Student: The target is the 5' nucleotidase NT5C from Thermotogota.

Target sequence: MKVMIDVDDVLTNFNRAFLEIANRLFSTPIDVEITVWEFHKCVPGLDLEKEMKVWEEIENTEDFYEKLPLYASQEDIQILKDVVNKKLAEVYLITARFPVKGKSVEEQTKNWVKKHIGLDLPVIVTSSKGKKCQKLGISIALDDAPHHIKDLIDHGIPTVVMDWPYNRYLNGLPRVRSLKEFLEKYLFSG

Starting nanobody sequence: EVQLVESGGGVVQPGRSLRLSCAASGFTLSKSEMHWVRQAPGKGLEWIGNIQADGPTEYNPSLKSLVTISRDDSTNTLYLQMNSLRAEDTAIYYCARKMPRVIGPTYWGKGTLVTVSS

Computed backbone of the complex, before any changes:
Amino acid sequence: MKVMIDVDDVLTNFNRAFLEIANRLFSTPIDVEITVWEFHKCVPGLDLEKEMKVWEEIENTEDFYEKLPLYASQEDIQILKDVVNKKLAEVYLITARFPVKGKSVEEQTKNWVKKHIGLDLPVIVTSSKGKKCQKLGISIALDDAPHHIKDLIDHGIPTVVMDWPYNRYLNGLPRVRSLKEFLEKYLFSG
Amino acid sequence: EVQLVESGGGVVQPGRSLRLSCAASGFTLSKSEMHWVRQAPGKGLEWIGNIQADGPTEYNPSLKSLVTISRDDSTNTLYLQMNSLRAEDTAIYYCARKMPRVIGPTYWGKGTLVTVSS
């Protein structure tokens, strides 16, 4: 069984890192419910121009992806390790991360996962997750990003939503609130 | 500072080909999702196509056989090749950079005018 797991805001807390940079640059709040995909539409004091400057700061931060905080709990991590080590599934990390200064996206992602998760998982960097998952024969995917979820479904990939406020408008799809819930429900249950 | 400067527009006869350029500065073009968009006189914006950071291109189905998007990483320049030009291809042509998490392209050039006329 081959499984796609997204990286940002599933394993890493990219949303938190973004808000911390915005706070450093523009004094915008960090404790914000991110209710829509575009940060400037839901972060008080953050307009489009400021959001663009936060993205520019990220782009110019050497090895930014290696420095991301953890989102997954220690329990999530332990279950993921059990799934991989007991060979219950082939786990693929598939990300549409844009390039930043320093090492490649693939290398930074692998380094982060080794450091924080203790695994060496396949990392695939692509703008076209649906097509890549078809080619790989992915049985089920976990993602938070509305456009990637739509792309995966449009390519016939069973997809589970990692719950975030900005994707709650997506109706009729399976939803989980943690990596643990995903792994237990779809990889351990018959 | 991000800047996009289109060039290569002008008056061209029907049936001819034309290549537009977009010089990028302030960022690495090959690490960005880039778009071409045009606006004919009195009309809305029409998406032409894109090139992804990892290389794949996608085109407006109505234009797919007539256009090609490419880039030259050594000069940080994006290109639009247009073939078999017609009067309806008269428009201002823009290159644009899409950033993560923002709907649609957000950095735009000033455009270059292409006039297809005998």
């Amino acid at each position: 069984m081959k499984v796609m797991i997204d990286v940002d805001d599933v394993l890493t807390n990219f949303n938190r890192a973004f808000l911390e940079i915005a706070n450093r640059l523009f004094s915008t709040p960090i404790d914000v419910e991110i209710t829509v995909w575009e940060f400037h539409k839901c972060v008080p004091g953050l307009d489009l121009e400021k959001e663009m400057k936060v993205w520019e700061e990220i782009e110019n931060t050497e090895d930014f992806y290696e420095k991301l905080p953890l989102y997954a709990s220690q329990e999530d991590i332990q279950i993921l390790k059990d799934v991989v080590n007991k060979k219950l599934a082939e786990v693929y990390l598939i990300t549409a991360r844009f390039p930043v200064k320093g090492k490649s996206v693939e290398e930074q992602t692998k380094n982060w996962v080794k450091k924080h998760i203790g695994l060496d998982l396949p990392v695939i960097v692509t703008s076209s997750k649906g097509k890549k998952c078809q080619k790989l024969g992915i049985s089920i995917a976990l993602d938070d990003a509305p456009h990637h979820i739509k792309d995966l479904i449009d390519h016939g990939i069973p997809t589970v939503v990692m719950d975030w406020p900005y994707n709650r408008y997506l109706n009729g799809l399976p939803r989980v609130r943690s990596l643990k819930e995903f792994l237990e429900k779809y990889l351990f249950s018959g | 500072e991000v800047q996009l400067v289109e060039s290569g527009g002008g008056v061209v006869q029907p049936g001819r080909s034309l290549r537009l350029s977009c010089a990028a500065s302030g960022f690495t073009l090959s690490k960005s999702e880039m778009h071409w968009v045009r606006q004919a006189p009195g009309k809305g914006l029409e998406w032409i196509g894109n090139i992804q950071a990892d290389g794949p291109t996608e085109y407006n189905p109505s234009l797919k056989s007539l256009v090609t998007i490419s880039r030259d990483d050594s000069t940080n320049t994006l290109y639009l090749q247009m073939n078999s030009l017609r009067a309806e291809d008269t428009a201002i042509y823009y290159c644009a950079r899409k950033m993560p998490r923002v709907i649609g392209p957000t950095y735009w050039g000033k455009g270059t005018l292409v006039t297809v006329s005998s």

Tutor: Structures and outcomes here are computed rather than measured, with each verdict resting on a score for the predicted interface.

Student: Numbering sequentially along each chain, what does p.Asp54Ile + p.Arg101Tyr do to the nanobody?

Tutor: It is far inferior to the start by the score. Binder Arg101, in CDR3, normally hydrogen-bonds to target Asn15 and the Trp37 backbone while lying against Trp37, Phe39 and Trp55. Binder Asp54, in CDR2, only grazes the target. The variant cannot be placed reliably, and this pair alone cannot tell us which mutation is responsible.

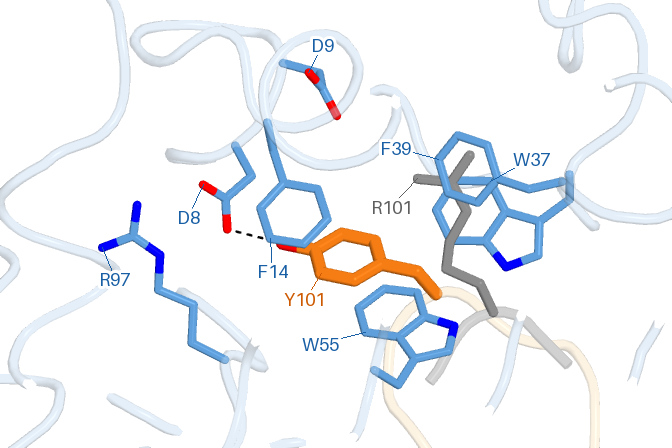
Binder p.Arg101Tyr is shown with the old side chain gray, the new one orange and target residues, including Trp37, Phe39 and Trp55, blue. Each close-up shows one of several predicted models, with close polar atoms joined by dashes; the description keeps to bonds found in a majority of the models.

Student: What about p.Pro100Trp?

Tutor: By the score, this design is far inferior to the start. Pro100 in the binder's CDR3 rests against target Trp55 and Phe98, and its backbone hydrogen-bonds to Trp55. Tryptophan yields no dependable pose, perhaps because it is too bulky or frees a bend that proline holds.

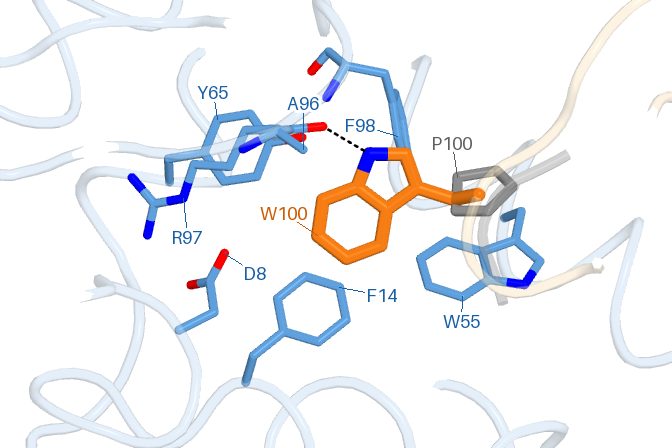
Binder p.Pro100Trp is shown near target Trp55, Tyr65 and Phe98.

Student: And p.Pro100Arg?

Tutor: That is also far inferior by the score, and the binder's position becomes uncertain. A long, flexible, charged side chain is probably a poor substitute for a compact ring against target Trp55 and Phe98.

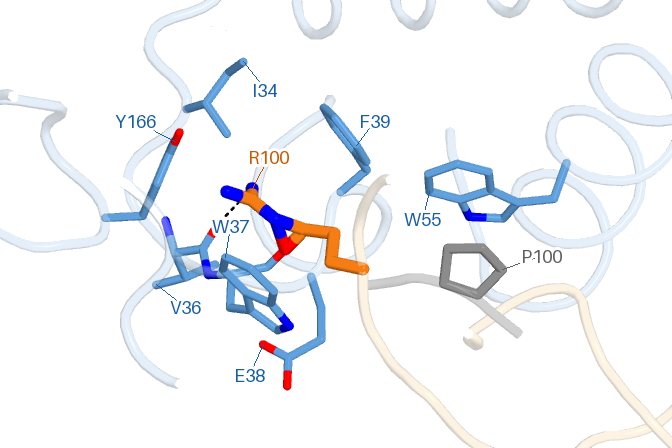
Binder p.Pro100Arg appears with target Trp37, Glu38, Phe39 and Trp55.

Student: How does p.Arg101Tyr fare alone?

Tutor: It is far inferior to the start by the score, so this mutation does harm without any change at binder position 54. No convincing complex emerges. Tyrosine might seem suited to aromatic neighbours, but it probably cannot reproduce arginine's hydrogen bonds to target Asn15 and Trp37.

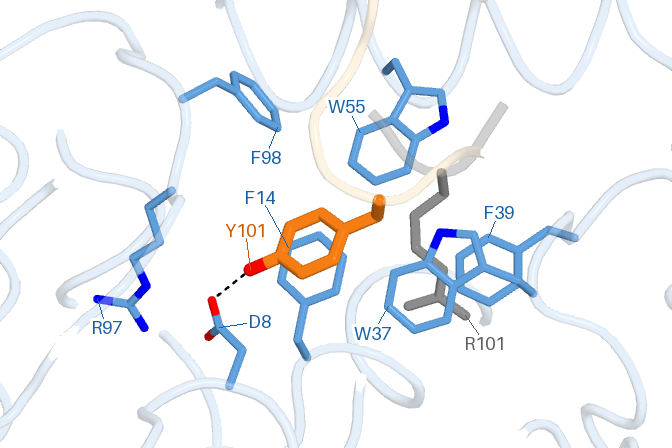
Binder p.Arg101Tyr is drawn with target Trp37, Phe39, Trp55 and Phe98.

Student: What happens with p.Asp54Asn + p.Tyr107Phe?

Tutor: The pair is inferior by the score, so the start remains the running best. Binder Tyr107, in CDR3, touches target Met52 and hydrogen-bonds to target Glu56. Phenylalanine lacks its hydroxyl, while asparagine removes the charge at binder position 54. Either could matter, and the pose is too uncertain to say.

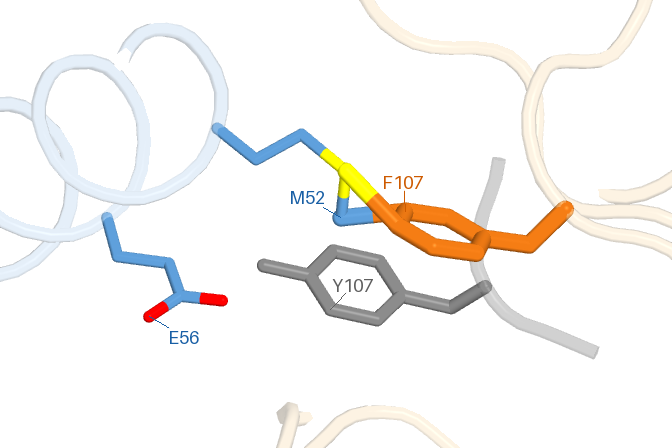
Binder p.Tyr107Phe is shown beside target Met52 and Glu56.

Student: What does p.Met99Phe do?

Tutor: It is superior by the score and becomes the running best. Methionine at this CDR3 position lies against target Met52 and Trp55; phenylalanine keeps both contacts and also reaches target Glu56. Its broad, rigid ring plausibly covers this helix face better. Elsewhere, binder Asp54 gains a hydrogen bond to the target's Ser127 backbone, and binder Thr106 meets target Leu48.

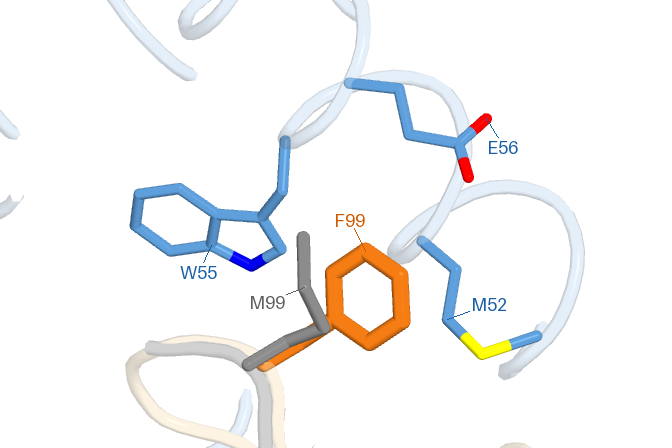
Binder p.Met99Phe appears with target Met52, Trp55 and Glu56.

Student: With Phe99 carried forward, what about p.Pro100Val?

Tutor: Against the running best, it is far inferior by the score, with no trustworthy pose. Valine is small and hydrophobic, so excess bulk cannot explain every loss here. Proline's constraint on the backbone may be what presents the loop to target Trp55 and Phe98.

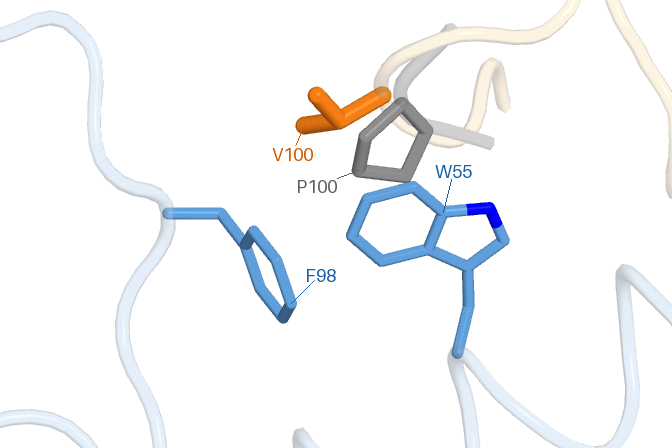
Binder p.Pro100Val is drawn beside target Trp55 and Phe98.

Student: How about p.Lys31Met + p.Arg101Leu?

Tutor: This design is far inferior by the score and cannot be positioned with confidence. Binder Lys31, in CDR1, had touched target Pro99. Leucine at binder position 101 offers a hydrophobic surface but none of arginine's side-chain hydrogen bonds. That is a likely cause, although the two mutations are not separated.

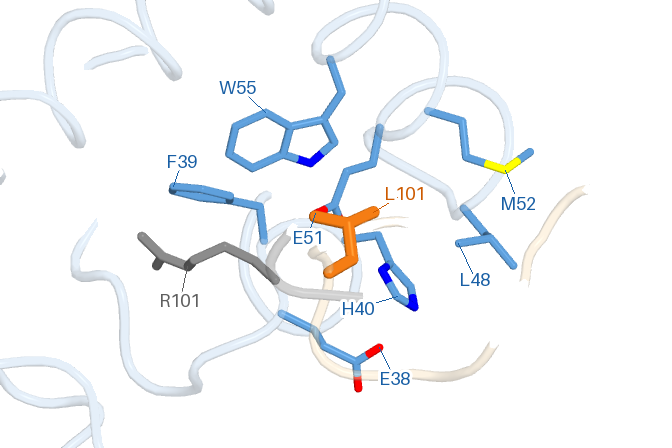
Binder p.Arg101Leu, laid onto the earlier design's pose, is shown with target Phe39, Glu51 and Trp55.

Student: What comes of p.Pro56Glu?

Tutor: The result is superior by the score, and the mutation is kept. Proline at this CDR2 position only brushes target Ser127 and Ser128, whereas glutamate forms a salt bridge with target Lys131. Its reach and complementary charge appear to put an underused position to work.

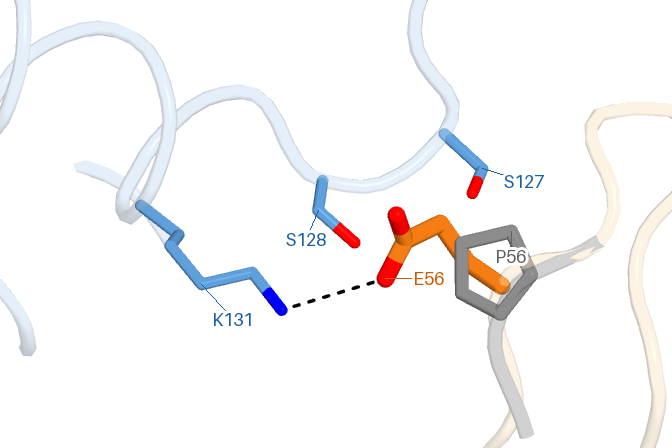
Binder p.Pro56Glu appears with target Ser127, Ser128 and Lys131.

Student: And p.Pro100Tyr on that background?

Tutor: It is far inferior by the score. Proline's contacts with target Trp55 and Phe98 give way to an unreliable pose. An aromatic ring does not compensate, which again suggests that the loop's shape matters.

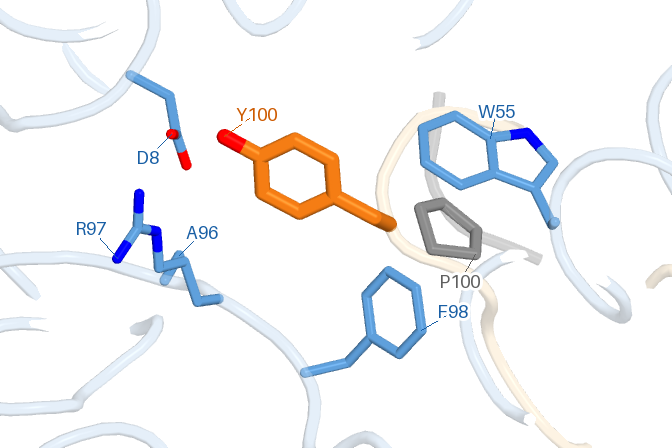
Binder p.Pro100Tyr is shown near target Trp55, Arg97 and Phe98.

Student: What does p.Lys31Arg + p.Val102Ile give?

Tutor: A design that is superior by the score, so both mutations carry forward. Binder Arg31 keeps the contact with target Pro99 and adds Glu59. In CDR3, Ile102 meets target Leu48 and Glu51 as valine did, with a little more hydrophobic surface to offer. Binder Glu56 also gains a hydrogen bond to target Ser128, and binder Arg97 a salt bridge to target Glu56. Neither mutation can be credited alone.

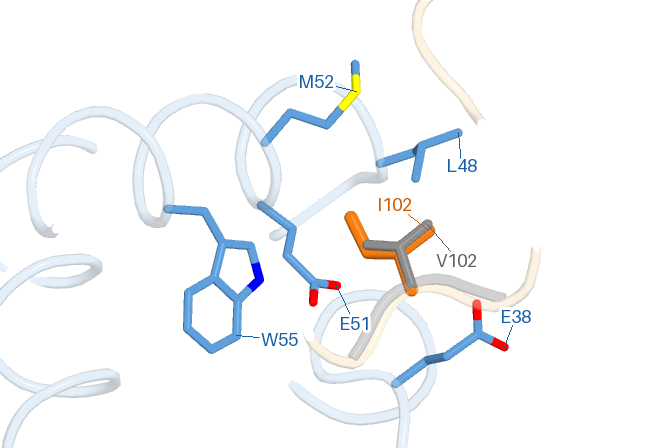
Binder p.Val102Ile is drawn with target Leu48, Glu51 and Met52.

Student: How does p.Glu58Arg + p.Gly104Glu compare?

Tutor: By the score it is superior, making it the running best. Binder Glu58, in CDR2, had no lasting contact, but arginine hydrogen-bonds to target Ser128 and the Ser127 backbone. Position 104 in CDR3 has no steady partner before or after. The salt bridge from binder Glu56 to target Lys131 and the hydrogen bond from binder Tyr107 to target Glu56 register again, while the newly acquired contacts of binder Arg31 and Arg97 drop out. Arg58's long reach and hydrogen-bond donors are a plausible explanation, though its effect is not isolated.

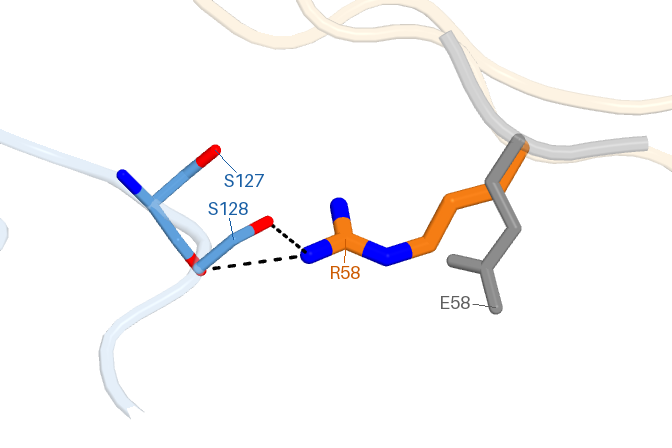
Binder p.Glu58Arg is shown beside target Ser127 and Ser128.

Student: What about p.Thr28Leu + p.Ile103Glu?

Tutor: It is about level by the score and is not kept. Neither residue at position 28 in CDR1 steadily engages the target. Binder Ile103, in CDR3, lies against target Glu38 and makes a backbone hydrogen bond to it. Glutamate preserves that bond but brings two negative charges together. The backbone interaction may matter more than the side chain here.

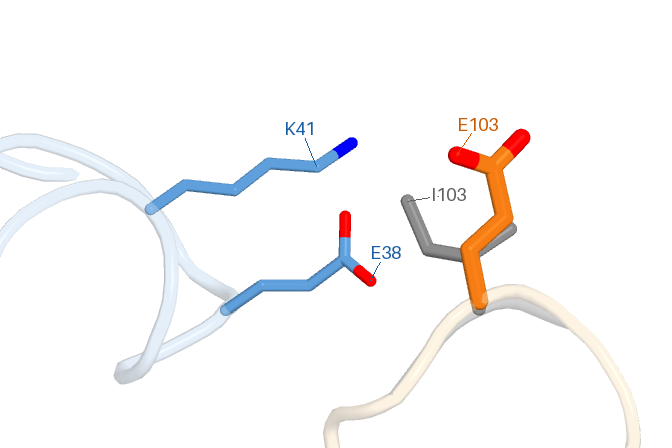
Binder p.Ile103Glu appears with target Glu38 and Lys41.

Student: And p.Arg31Gln + p.Arg101Ile?

Tutor: That combination is far inferior by the score, leaving no credible arrangement. In the running best, binder Arg31 touches target Pro99 and Val100, and binder Arg101 retains its original contacts. Isoleucine cannot supply the hydrogen bonds to target Asn15 and Trp37, which fits the earlier losses, but Gln31 may contribute too.

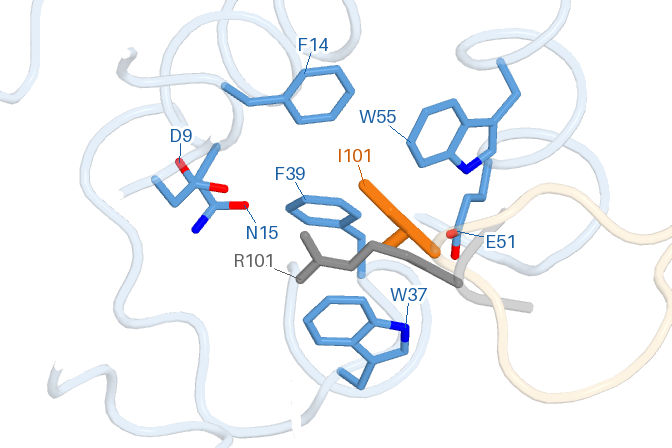
Binder p.Arg101Ile is drawn with target Asn15, Trp37, Phe39 and Trp55.

Student: What happens with p.Arg31Gln + p.Glu56Pro?

Tutor: The design is inferior by the score. Binder Gln31 still touches target Pro99 and hydrogen-bonds to its backbone, but loses Val100. Restoring proline at binder position 56 removes the bonds to target Ser128 and Lys131. Binder Ala53 also leaves target Pro99, while binder Asp54 settles against target Ser127. Since glutamate at 56 helped on its own, its removal probably explains part of the decline.

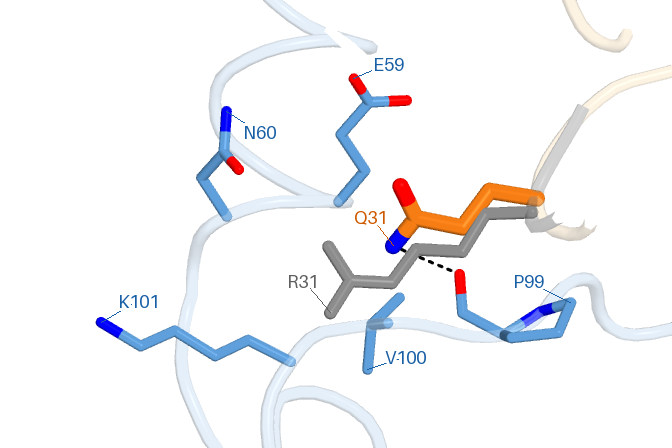
Binder p.Arg31Gln is shown near target Glu59, Pro99 and Val100.

Student: How does p.Arg31Phe + p.Arg101Ala fare?

Tutor: It comes out inferior by the score. Binder Phe31 contacts target Glu59 as well as Pro99 and Val100. Binder Ala101 still touches target Trp37 and Trp55, but loses Phe39 and the hydrogen bonds. Alanine may be easier to accommodate than the larger replacements, although Phe31 could also be softening the loss.

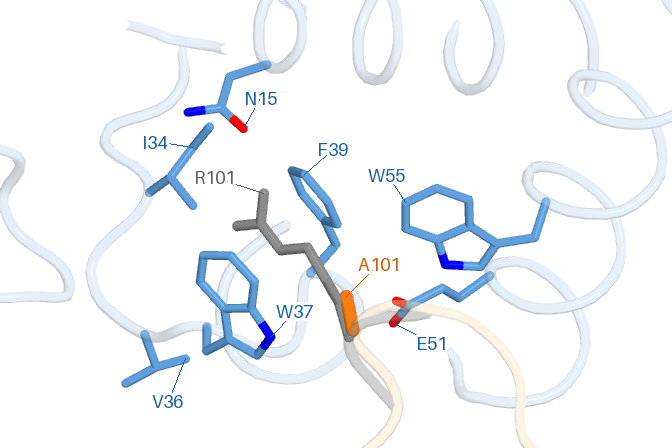
Binder p.Arg101Ala appears with target Asn15, Trp37, Phe39 and Trp55.

Student: What does p.Tyr107Leu do?

Tutor: The score is essentially unchanged, and the running best stays. Leucine gives up tyrosine's contacts with target Met52 and Glu56, while binder Arg31 regains target Glu59. Tyrosine's hydrogen bond therefore seems dispensable in this background, and the contacts leave the earlier loss with p.Asp54Asn + p.Tyr107Phe unexplained.

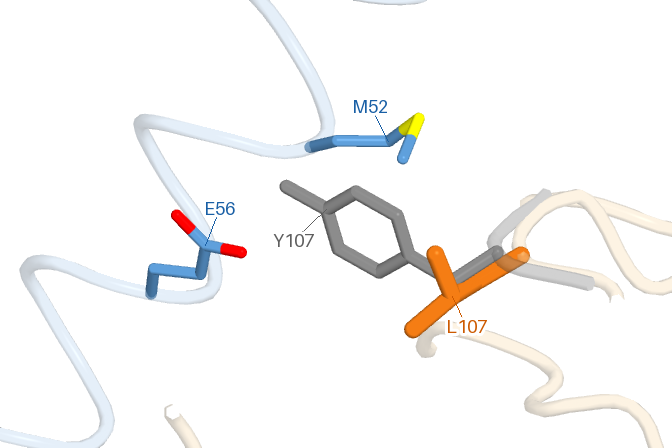
Binder p.Tyr107Leu is drawn beside target Met52 and Glu56.

Student: Which design is best overall?

Tutor: The one carrying p.Lys31Arg + p.Pro56Glu + p.Glu58Arg + p.Met99Phe + p.Val102Ile + p.Gly104Glu. It is far superior to the start by the score, and its interface is predicted with confidence.

Final sequence: EVQLVESGGGVVQPGRSLRLSCAASGFTLSRSEMHWVRQAPGKGLEWIGNIQADGETRYNPSLKSLVTISRDDSTNTLYLQMNSLRAEDTAIYYCARKFPRIIEPTYWGKGTLVTVSS

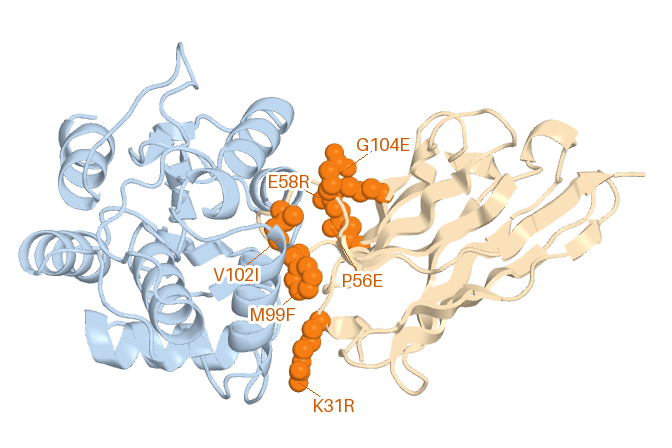
The whole final complex is shown with the target pale blue, the binder pale orange and side chains that differ from the start as orange spheres.

Student: So what does this target want from a binder?

Tutor: The predictions favor a CDR3 built around target Trp55. At its centre are binder Pro100, which probably sets the loop's shape, and Arg101, which combines contact with aromatic rings and hydrogen bonds to target Asn15 and Trp37. Hydrophobic side chains suit the flanks: an aromatic Phe99 against target Met52 and Trp55, and an aliphatic residue at 102 against target Leu48.

In CDR2, they favor long, charged side chains: binder Glu56 opposite target Lys131, and probably Arg58 beside target Ser127 and Ser128. Binder Arg31 covers target Pro99 and Val100, and binder Arg97, never varied, pairs with target Glu59. The support for Arg31, Arg58, Ile102 and Glu104 comes only from paired mutations.

Binder positions 28, 103 and 107 appear to tolerate the changes tried, without benefit. What the predictions disfavor most is replacing Pro100 or Arg101: every design that does so is inferior by the score, even when the new side chain looks well matched to its aromatic surroundings.